Researcher: The target is an Hpt domain-containing protein from an unclassified Paenibacillus.

Target sequence: MWGNKTELYHRILRLFVQNHAETAVKIREALQADDIKKAILLVHTLKGIASNIGAIDISSSAYVLQVAMDETILDSQSNYEQLESKLTEVNRKLEGVLAAIDNYMR

Starting nanobody, numbered sequentially along the chain: QVQLQESGGGLVQAGGSLRLSCAASAADFSSYRVGWYRQAPGKERAAAAAASSNGYTRAADSVKGRFTISRDNAKNTVYLQMNSLKPEDTAVYYCAAGLGYRYPYSYWGQGTQVTVSS

Structure prediction before any mutation:
Amino acid sequence: MWGNKTELYHRILRLFVQNHAETAVKIREALQADDIKKAILLVHTLKGIASNIGAIDISSSAYVLQVAMDETILDSQSNYEQLESKLTEVNRKLEGVLAAIDNYMR
Amino acid sequence: QVQLQESGGGLVQAGGSLRLSCAASAADFSSYRVGWYRQAPGKERAAAAAASSNGYTRAADSVKGRFTISRDNAKNTVYLQMNSLKPEDTAVYYCAAGLGYRYPYSYWGQGTQVTVSS
């Protein structure tokens, strides 16, 4: 009875791993290229997908990072330390979820 | 090693418009973030509007919908179009540039005075 829902759920988790294993690296690369629009898109996508799989801590941290990235262009002083801290937090949580998915799906 | 020079300031009636220009001397101007900042008498310098090197723009809430930043990379020039001006927009306006994510706005012009009378 529940086999189709389990298989669909596993497919969703596999796509999350495939598409988001490198998301923090891609965000950092976009920021280094001053491509704020791309960085915001990547964070926004992660926020939405993380929410869909129940990774609420990632989704919340991604939102905080998104707000900080949007504000950084107006800030006349460096906010590199704050952005890096928020990106590191998102990545730590992401790595934890990726490891949990790996354990779950063996 | 970027030099910035503002122009276009002056006296204008409330409700009027001005366009500020900022000429930049930089070999790789297109790689810089650019922004306009302002300092009113007795106040701290505050952002008005900024643009990333790839065209993402943001205006401060206090001027959103009235001020528009733009850039012309072929002319190494940044503009601030200011519409529906109010007396509280009276300030010295500074052009600024920086290399984005890791580097603050490190280069600043001398400023141009904008005075809005009622």
């Amino acid at each position: 009875m529940w086999g189709n829902k389990t298989e669909l759920y596993h497919r969703i988790l596999r796509l999350f791993v495939q598409n988001h294993a490198e998301t923090a690296v891609k965000i950092r690369e976009a920021l280094q290229a001053d491509d704020i629009k791309k960085a915001i898109l990547l964070v926004h996508t992660l926020k939405g997908i993380a929410s869909n799989i129940g990774a609420i801590d990632i989704s919340s941290s991604a939102y905080v990072l998104q707000v900080a990235m949007d504000e950084t262009i107006l800030d006349s002083q460096s906010n590199y330390e704050q952005l890096e801290s928020k990106l590191t937090e998102v990545n730590r949580k992401l790595e934890g979820v990726l490891a949990a998915i790996d354990n779950y799906m063996r | 090693q970027v030099q910035l020079q503002e122009s276009g300031g002056g006296l204008v009636q409330a409700g009027g418009s001005l366009r500020l220009s900022c000429a930049a001397s930089a070999a790789d101007f297109s790689s810089y973030r650019v922004g306009w900042y302002r300092q009113a008498p007795g106040k701290e310098r505050a952002a008005a509007a900024a643009a990333s090197s790839n065209g993402y723009t943001r205006a401060a809430d206090s001027v959103k919908g009235r001020f528009t930043i733009s850039r012309d990379n072929a002319k190494n020039t940044v503009y601030l179009q200011m519409n529906s001006l109010k007396p509280e927009d009276t300030a010295v306006y500074y052009c600024a540039a920086g290399l984005g994510y890791r580097y603050p706005y490190s280069y600043w012009g001398q400023g141009t005075q904008v005075t809005v009378s009622s």

Modeller: All structures and outcomes here are computed, and none is confirmed by experiment.

Researcher: The first step is S53T in the binder's CDR2, where serine hydrogen-bonds to target D34. Does it favour binding or disfavour it?

Modeller: Neither, the prediction suggests. Threonine keeps a hydroxyl and bonds to the target backbone at A33 and D34, but two hydrogen bonds elsewhere disappear. The starting design remains the current lead.

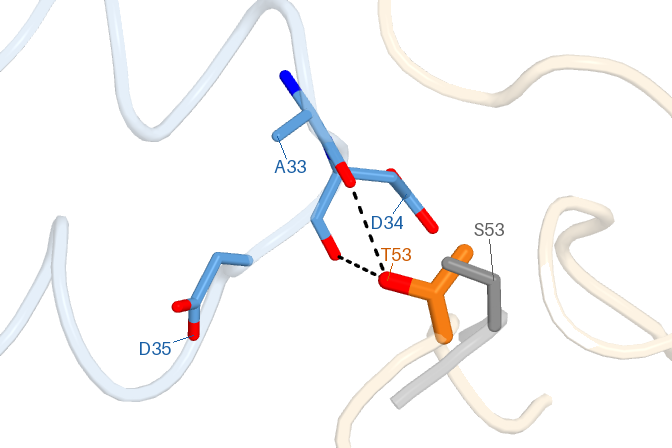
S53T beside target A33, D34 and D35, with the old side chain gray, the new one orange and target residues blue. These views use one predicted model apiece and draw its polar contacts as dashes; the text goes by what most predictions agree on, which may be fewer bonds.

Researcher: In CDR2, A50 rests on target I73 and L74, while A59 grazes L74. Is binding enhanced by A50W/A59K?

Modeller: No, predicted binding is greatly diminished. No reliable pose emerges, so contacts cannot explain it. Tryptophan may be too large for alanine's space, though neither substitution is isolated.

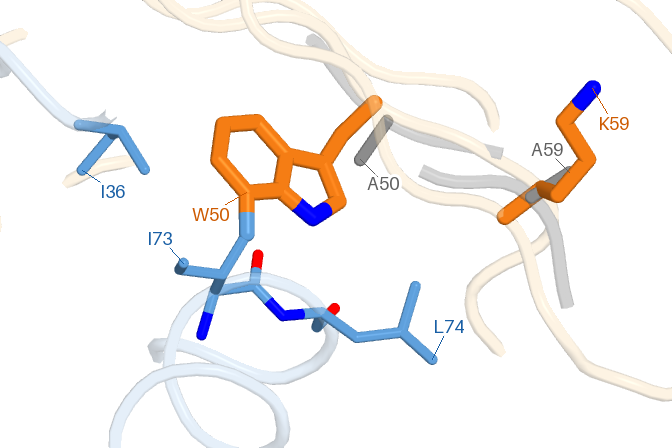
A50W/A59K near target I36, I73 and L74.

Researcher: Binder R58 makes a salt bridge with target D70 and lies against I73 and L74. In CDR3, Y105 bonds to the target backbone at I73 and S76. Does R58V/Y105L compromise binding?

Modeller: No, it's a predicted improvement and becomes the current lead. Valine gives up the salt bridge but contacts the same three target residues, while leucine keeps the backbone bond with S76. A compact nonpolar group may suit I73 and L74, but the credit belongs to the pair.

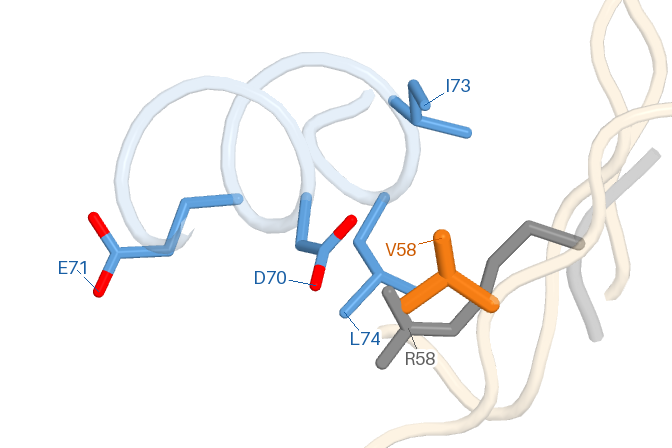
R58V with target D70, E71, I73 and L74.

Researcher: Binder S52 skims target I36 and I73, and V58 sits on D70, I73 and L74. If S52H/V58Y were the only difference from the current lead, would binding remain the same?

Modeller: No, it is predicted to fall sharply. Histidine gains a hydrogen bond to target D34, but tyrosine loses the contact with I73. Two rings may be too bulky here.

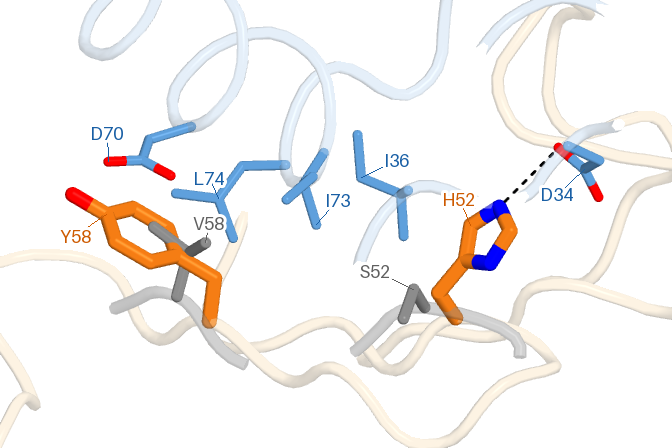
S52H/V58Y near target D34, I36, D70, I73 and L74.

Researcher: In CDR3, Y103 brushes target S78, and L105 pairs its backbone with S76. Weaker or stronger: the binder with Y103H/L105M?

Modeller: Neither, as modelled, so the current lead stays. Methionine loses the bond to target S76 while histidine's backbone gains one, which may even out.

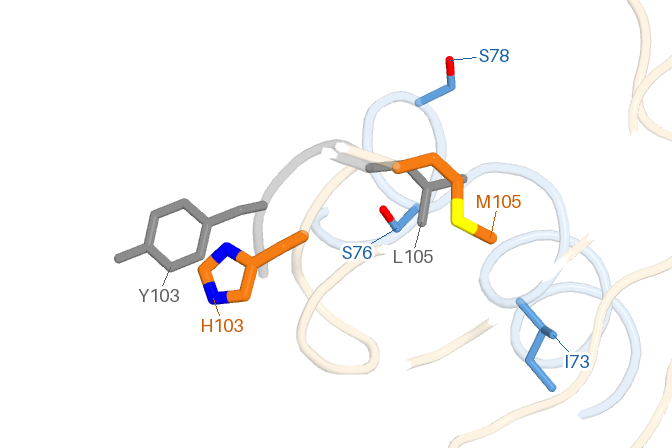
Y103H/L105M near target I73, S76 and S78.

Researcher: Y56 in CDR2 lies against target K37, I40 and I73 and hydrogen-bonds to D70. G100 in CDR3 scarcely reaches D34. Does Y56S/G100P favour binding or disfavour it?

Modeller: The prediction strongly disfavours it. Serine retains only the target K37 contact, and proline settles against D34. Losing the ring's broad coverage is a plausible cause, though proline could also constrain the loop.

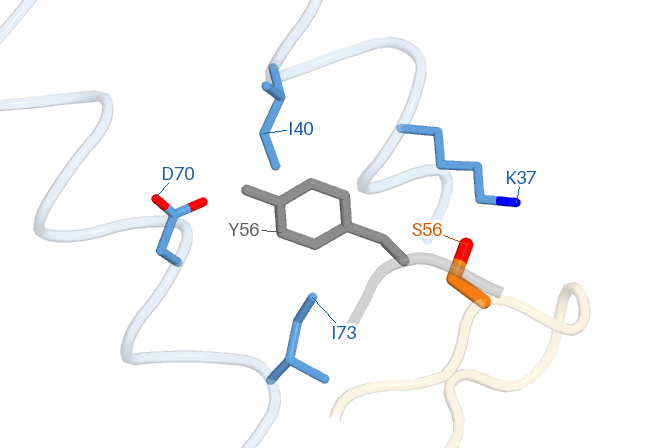
Y56S with target K37, I40, D70 and I73.

Researcher: Binder N54 hydrogen-bonds to target D35 and touches K37. Y101 contacts target D34, I36, T72, I73 and Y80. Is binding enhanced by N54D/Y101K?

Modeller: Yes, in the prediction, and this becomes the current lead. Aspartate bonds to the target backbone at I36 and K37, despite the like charge of D35 nearby. Lysine forms a salt bridge with target D34, bonds to the L31 backbone and lies along I36 and Y80. Either set of polar contacts could explain the gain.

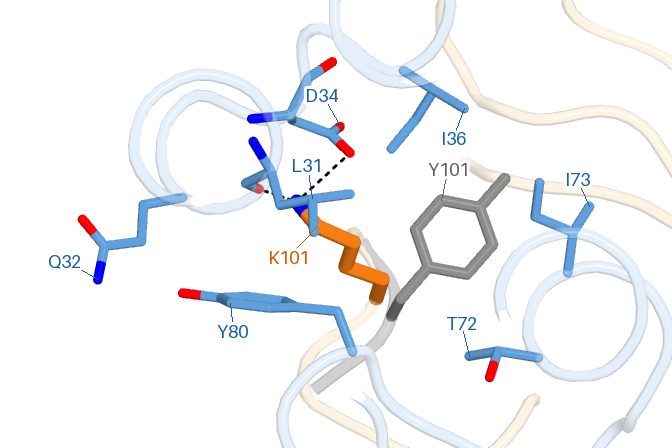
Y101K among target L31, Q32, D34, I36, T72, I73 and Y80.

Researcher: Binder G55 grazes target K37, while Y56 covers I36, I40 and I73 and bonds to D70. Does G55L/Y56F compromise binding relative to the current lead?

Modeller: Yes, predicted binding suffers. Leucine adds no real contact. Phenylalanine, lacking the hydroxyl, loses the bond to target D70 and also the I36 contact, which may be the cost.

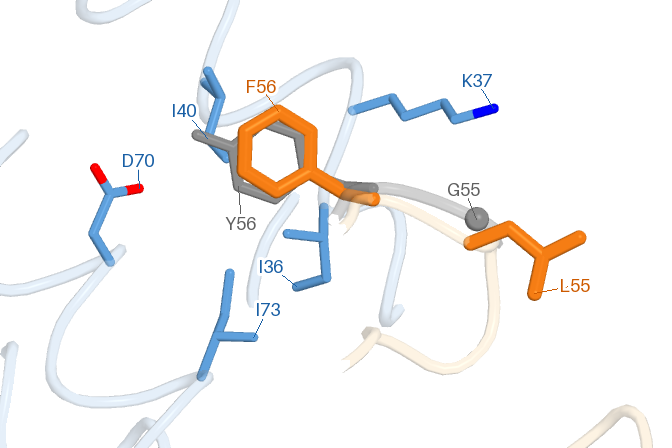
G55L/Y56F near target I36, K37, I40, D70 and I73.

Researcher: Binder V58 touches target D70, I73 and L74, whereas R102 in CDR3 has no lasting contact. With only V58K/R102K changed, would binding remain the same?

Modeller: No, it is expected to decrease. K102 finds no steady partner either. K58 restores a salt bridge with target D70 but loses I73, hinting that nonpolar contact matters more here than charge pairing.

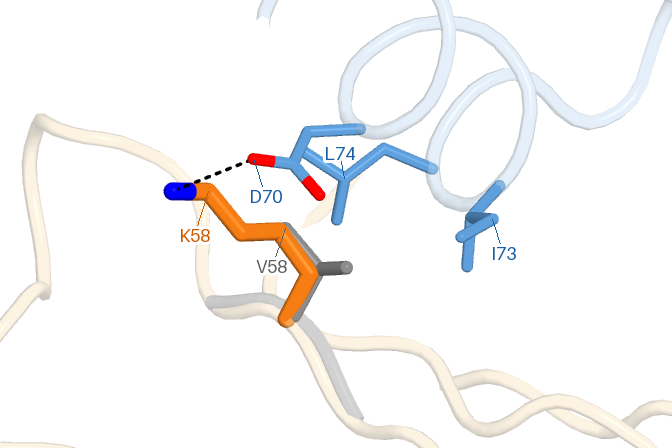
V58K with target D70, I73 and L74.

Researcher: Binder Y103 only brushes target S78. Weaker or stronger with Y103R?

Modeller: Neither, by prediction, and it isn't kept. The new bond to target S78 uses the binder's backbone, so the side chain seems to matter little.

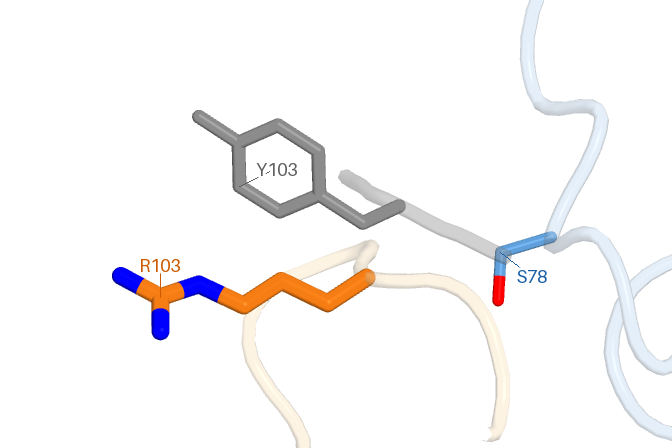
Y103R beside target S78.

Researcher: Binder A59 is at the fringe of target L74. Does A59M favour binding or disfavour it?

Modeller: Neither, it seems from the model, so alanine stays. Methionine hardly reaches L74 either. This tolerance casts more suspicion on A50W in the earlier pair, although lysine at 59 could behave differently.

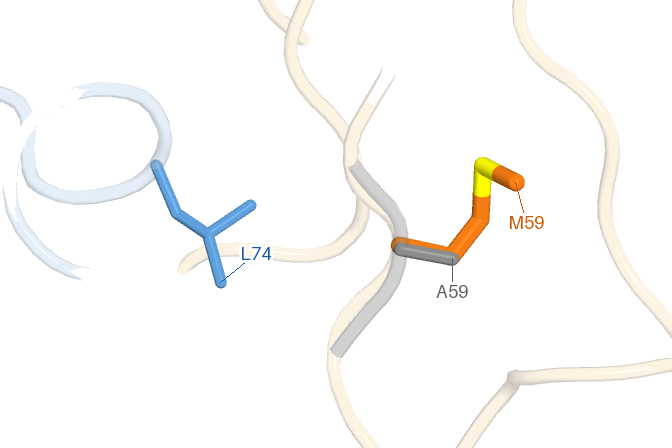
A59M beside target L74.

Researcher: Binder Y56 still bonds to target D70 and covers I36, I40 and I73, while G100 skims D34. Is binding enhanced by Y56F/G100N?

Modeller: No, predicted binding is diminished. Asparagine adds little, and phenylalanine again loses target D70 and I36. Two setbacks sharing Y56F suggest the hydroxyl matters, though each also replaces a glycine.

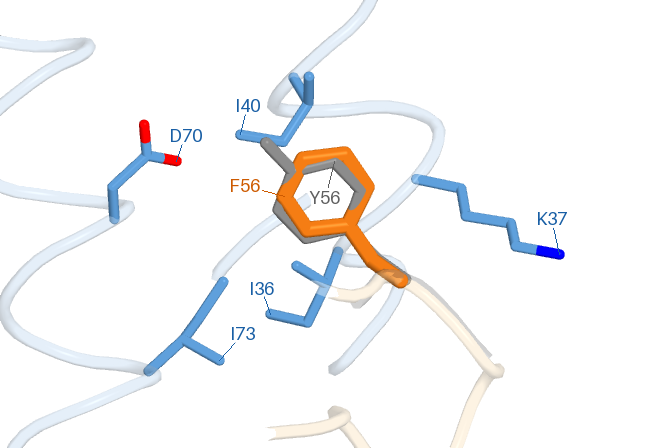
Y56F with target I36, K37, I40, D70 and I73.

Researcher: Binder G55 has just its faint contact with target K37. Does G55S compromise binding?

Modeller: No, it's predicted to match the current lead, which stays. Serine makes the same marginal contact, so glycine appears dispensable, at least when its replacement is small.

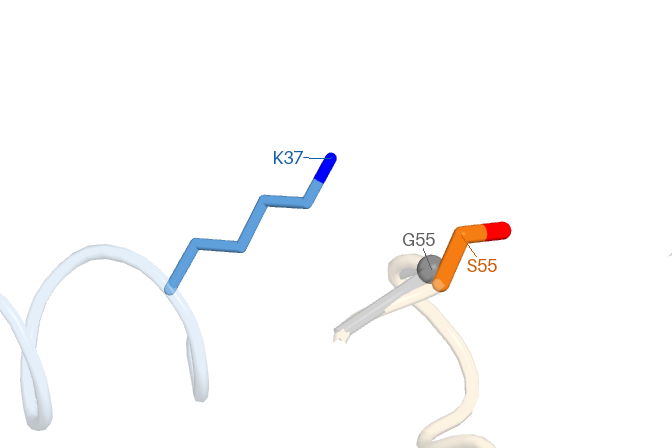
G55S beside target K37.

Researcher: Binder S52 now rests on target I36, and G55 grazes K37. With only S52G/G55V changed, would binding remain the same?

Modeller: No, the model shows a large decrease. Glycine mostly lets go of target I36. Valine contacts K37, but binder D54 loses its packing there and one hydrogen bond. The pair may disturb the CDR2 turn.

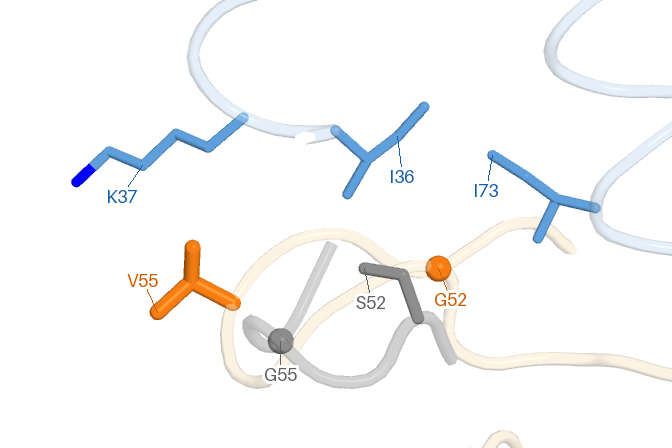
S52G/G55V near target I36, K37 and I73.

Researcher: Binder K101 has its salt bridge with target D34, its bond to L31, and contacts with I36 and Y80. Weaker or stronger with K101I?

Modeller: Stronger, as predicted, making this the current lead. Isoleucine nestles among target I36, T72, I73 and Y80, and its backbone bonds to D34 and S78. Binder R33 also gains bonds to the target backbone at I73 and D75. This largely nonpolar patch probably suits a branched hydrocarbon better than a charged chain.

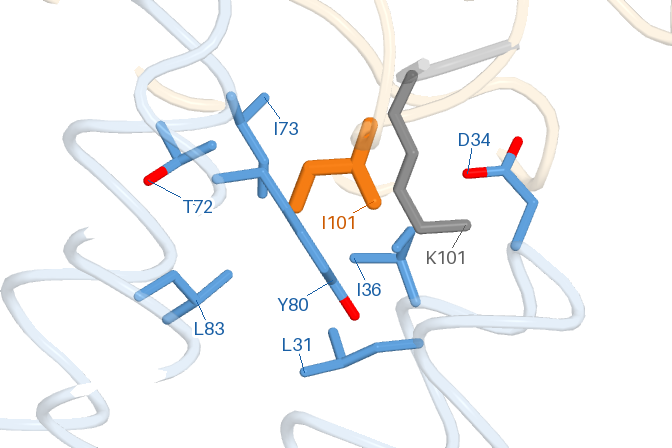
K101I among target L31, D34, I36, T72, I73, Y80 and L83.

Researcher: Binder A50 sits on target I73 and L74, and S52 on I36. Does A50T/S52L favour binding or disfavour it?

Modeller: It is heavily disfavoured in the prediction. Leucine reaches target I36 and I73, but threonine loses L74, and binder S53, D54 and Y56 each lose a contact. The added bulk may push CDR2 out of place.

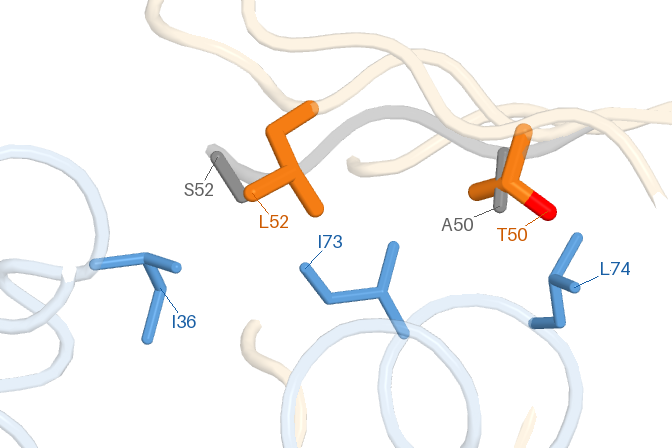
A50T/S52L near target I36, I73 and L74.

Researcher: Binder Y56 spans target I36, I40 and I73 and bonds to D70, while R102 now leans on Y80. Is binding enhanced by Y56L/R102Q?

Modeller: No, computed binding is diminished. Glutamine keeps target Y80 and bonds to the Q32 backbone, but leucine touches only K37 and I40. Losing tyrosine's reach to D70 and I73 is the likelier cause.

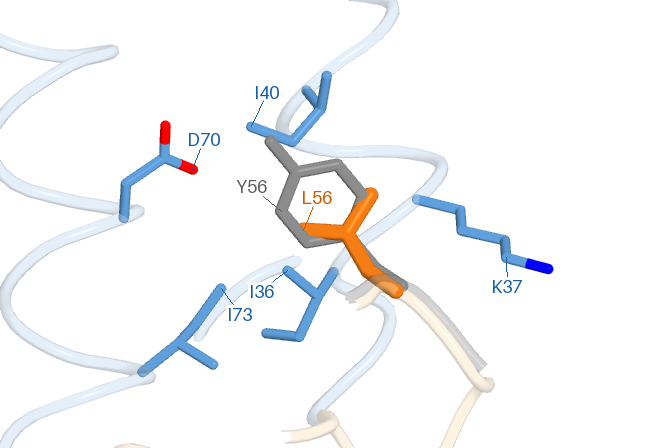
Y56L with target I36, K37, I40, D70 and I73.

Researcher: Which design comes out best overall?

Modeller: The one carrying N54D/R58V/Y101I/Y105L. It has a confidently modelled interface and is predicted to bind far better than the start.

Its sequence: QVQLQESGGGLVQAGGSLRLSCAASAADFSSYRVGWYRQAPGKERAAAAAASSDGYTVAADSVKGRFTISRDNAKNTVYLQMNSLKPEDTAVYYCAAGLGIRYPLSYWGQGTQVTVSS

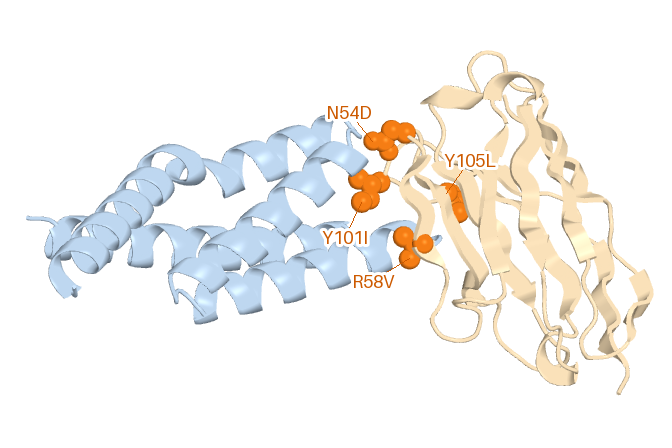
The final complex, with the target pale blue, the binder pale orange and side chains that differ from the start as orange spheres.

Researcher: What does this target want from a binder?

Modeller: The predictions favour compact nonpolar side chains against target I36, I73, L74 and Y80, supported by backbone hydrogen bonds. Isoleucine at binder 101 is the clearest case, since it improves on lysine by itself. They also favour valine at 58 and tyrosine at 56, whose ring covers the target's isoleucines while its hydroxyl reaches D70. Aspartate at 54, bonding to the target backbone at I36 and K37, and leucine at 105, against S76, fit too, though each arrives with a second substitution.

Binder R33 and the framework's Y37, A47 and W108 contact the target's stretch from I73 to S76, but are never varied. Binder positions 53, 55, 59 and 103 tolerate the single substitutions tried, without predicted gain.

The predictions argue against enlarging binder A50, replacing S52 or Y56, or trading nonpolar contact for a salt bridge at 58 or 101. Apart from position 101, those cautions rest on paired substitutions.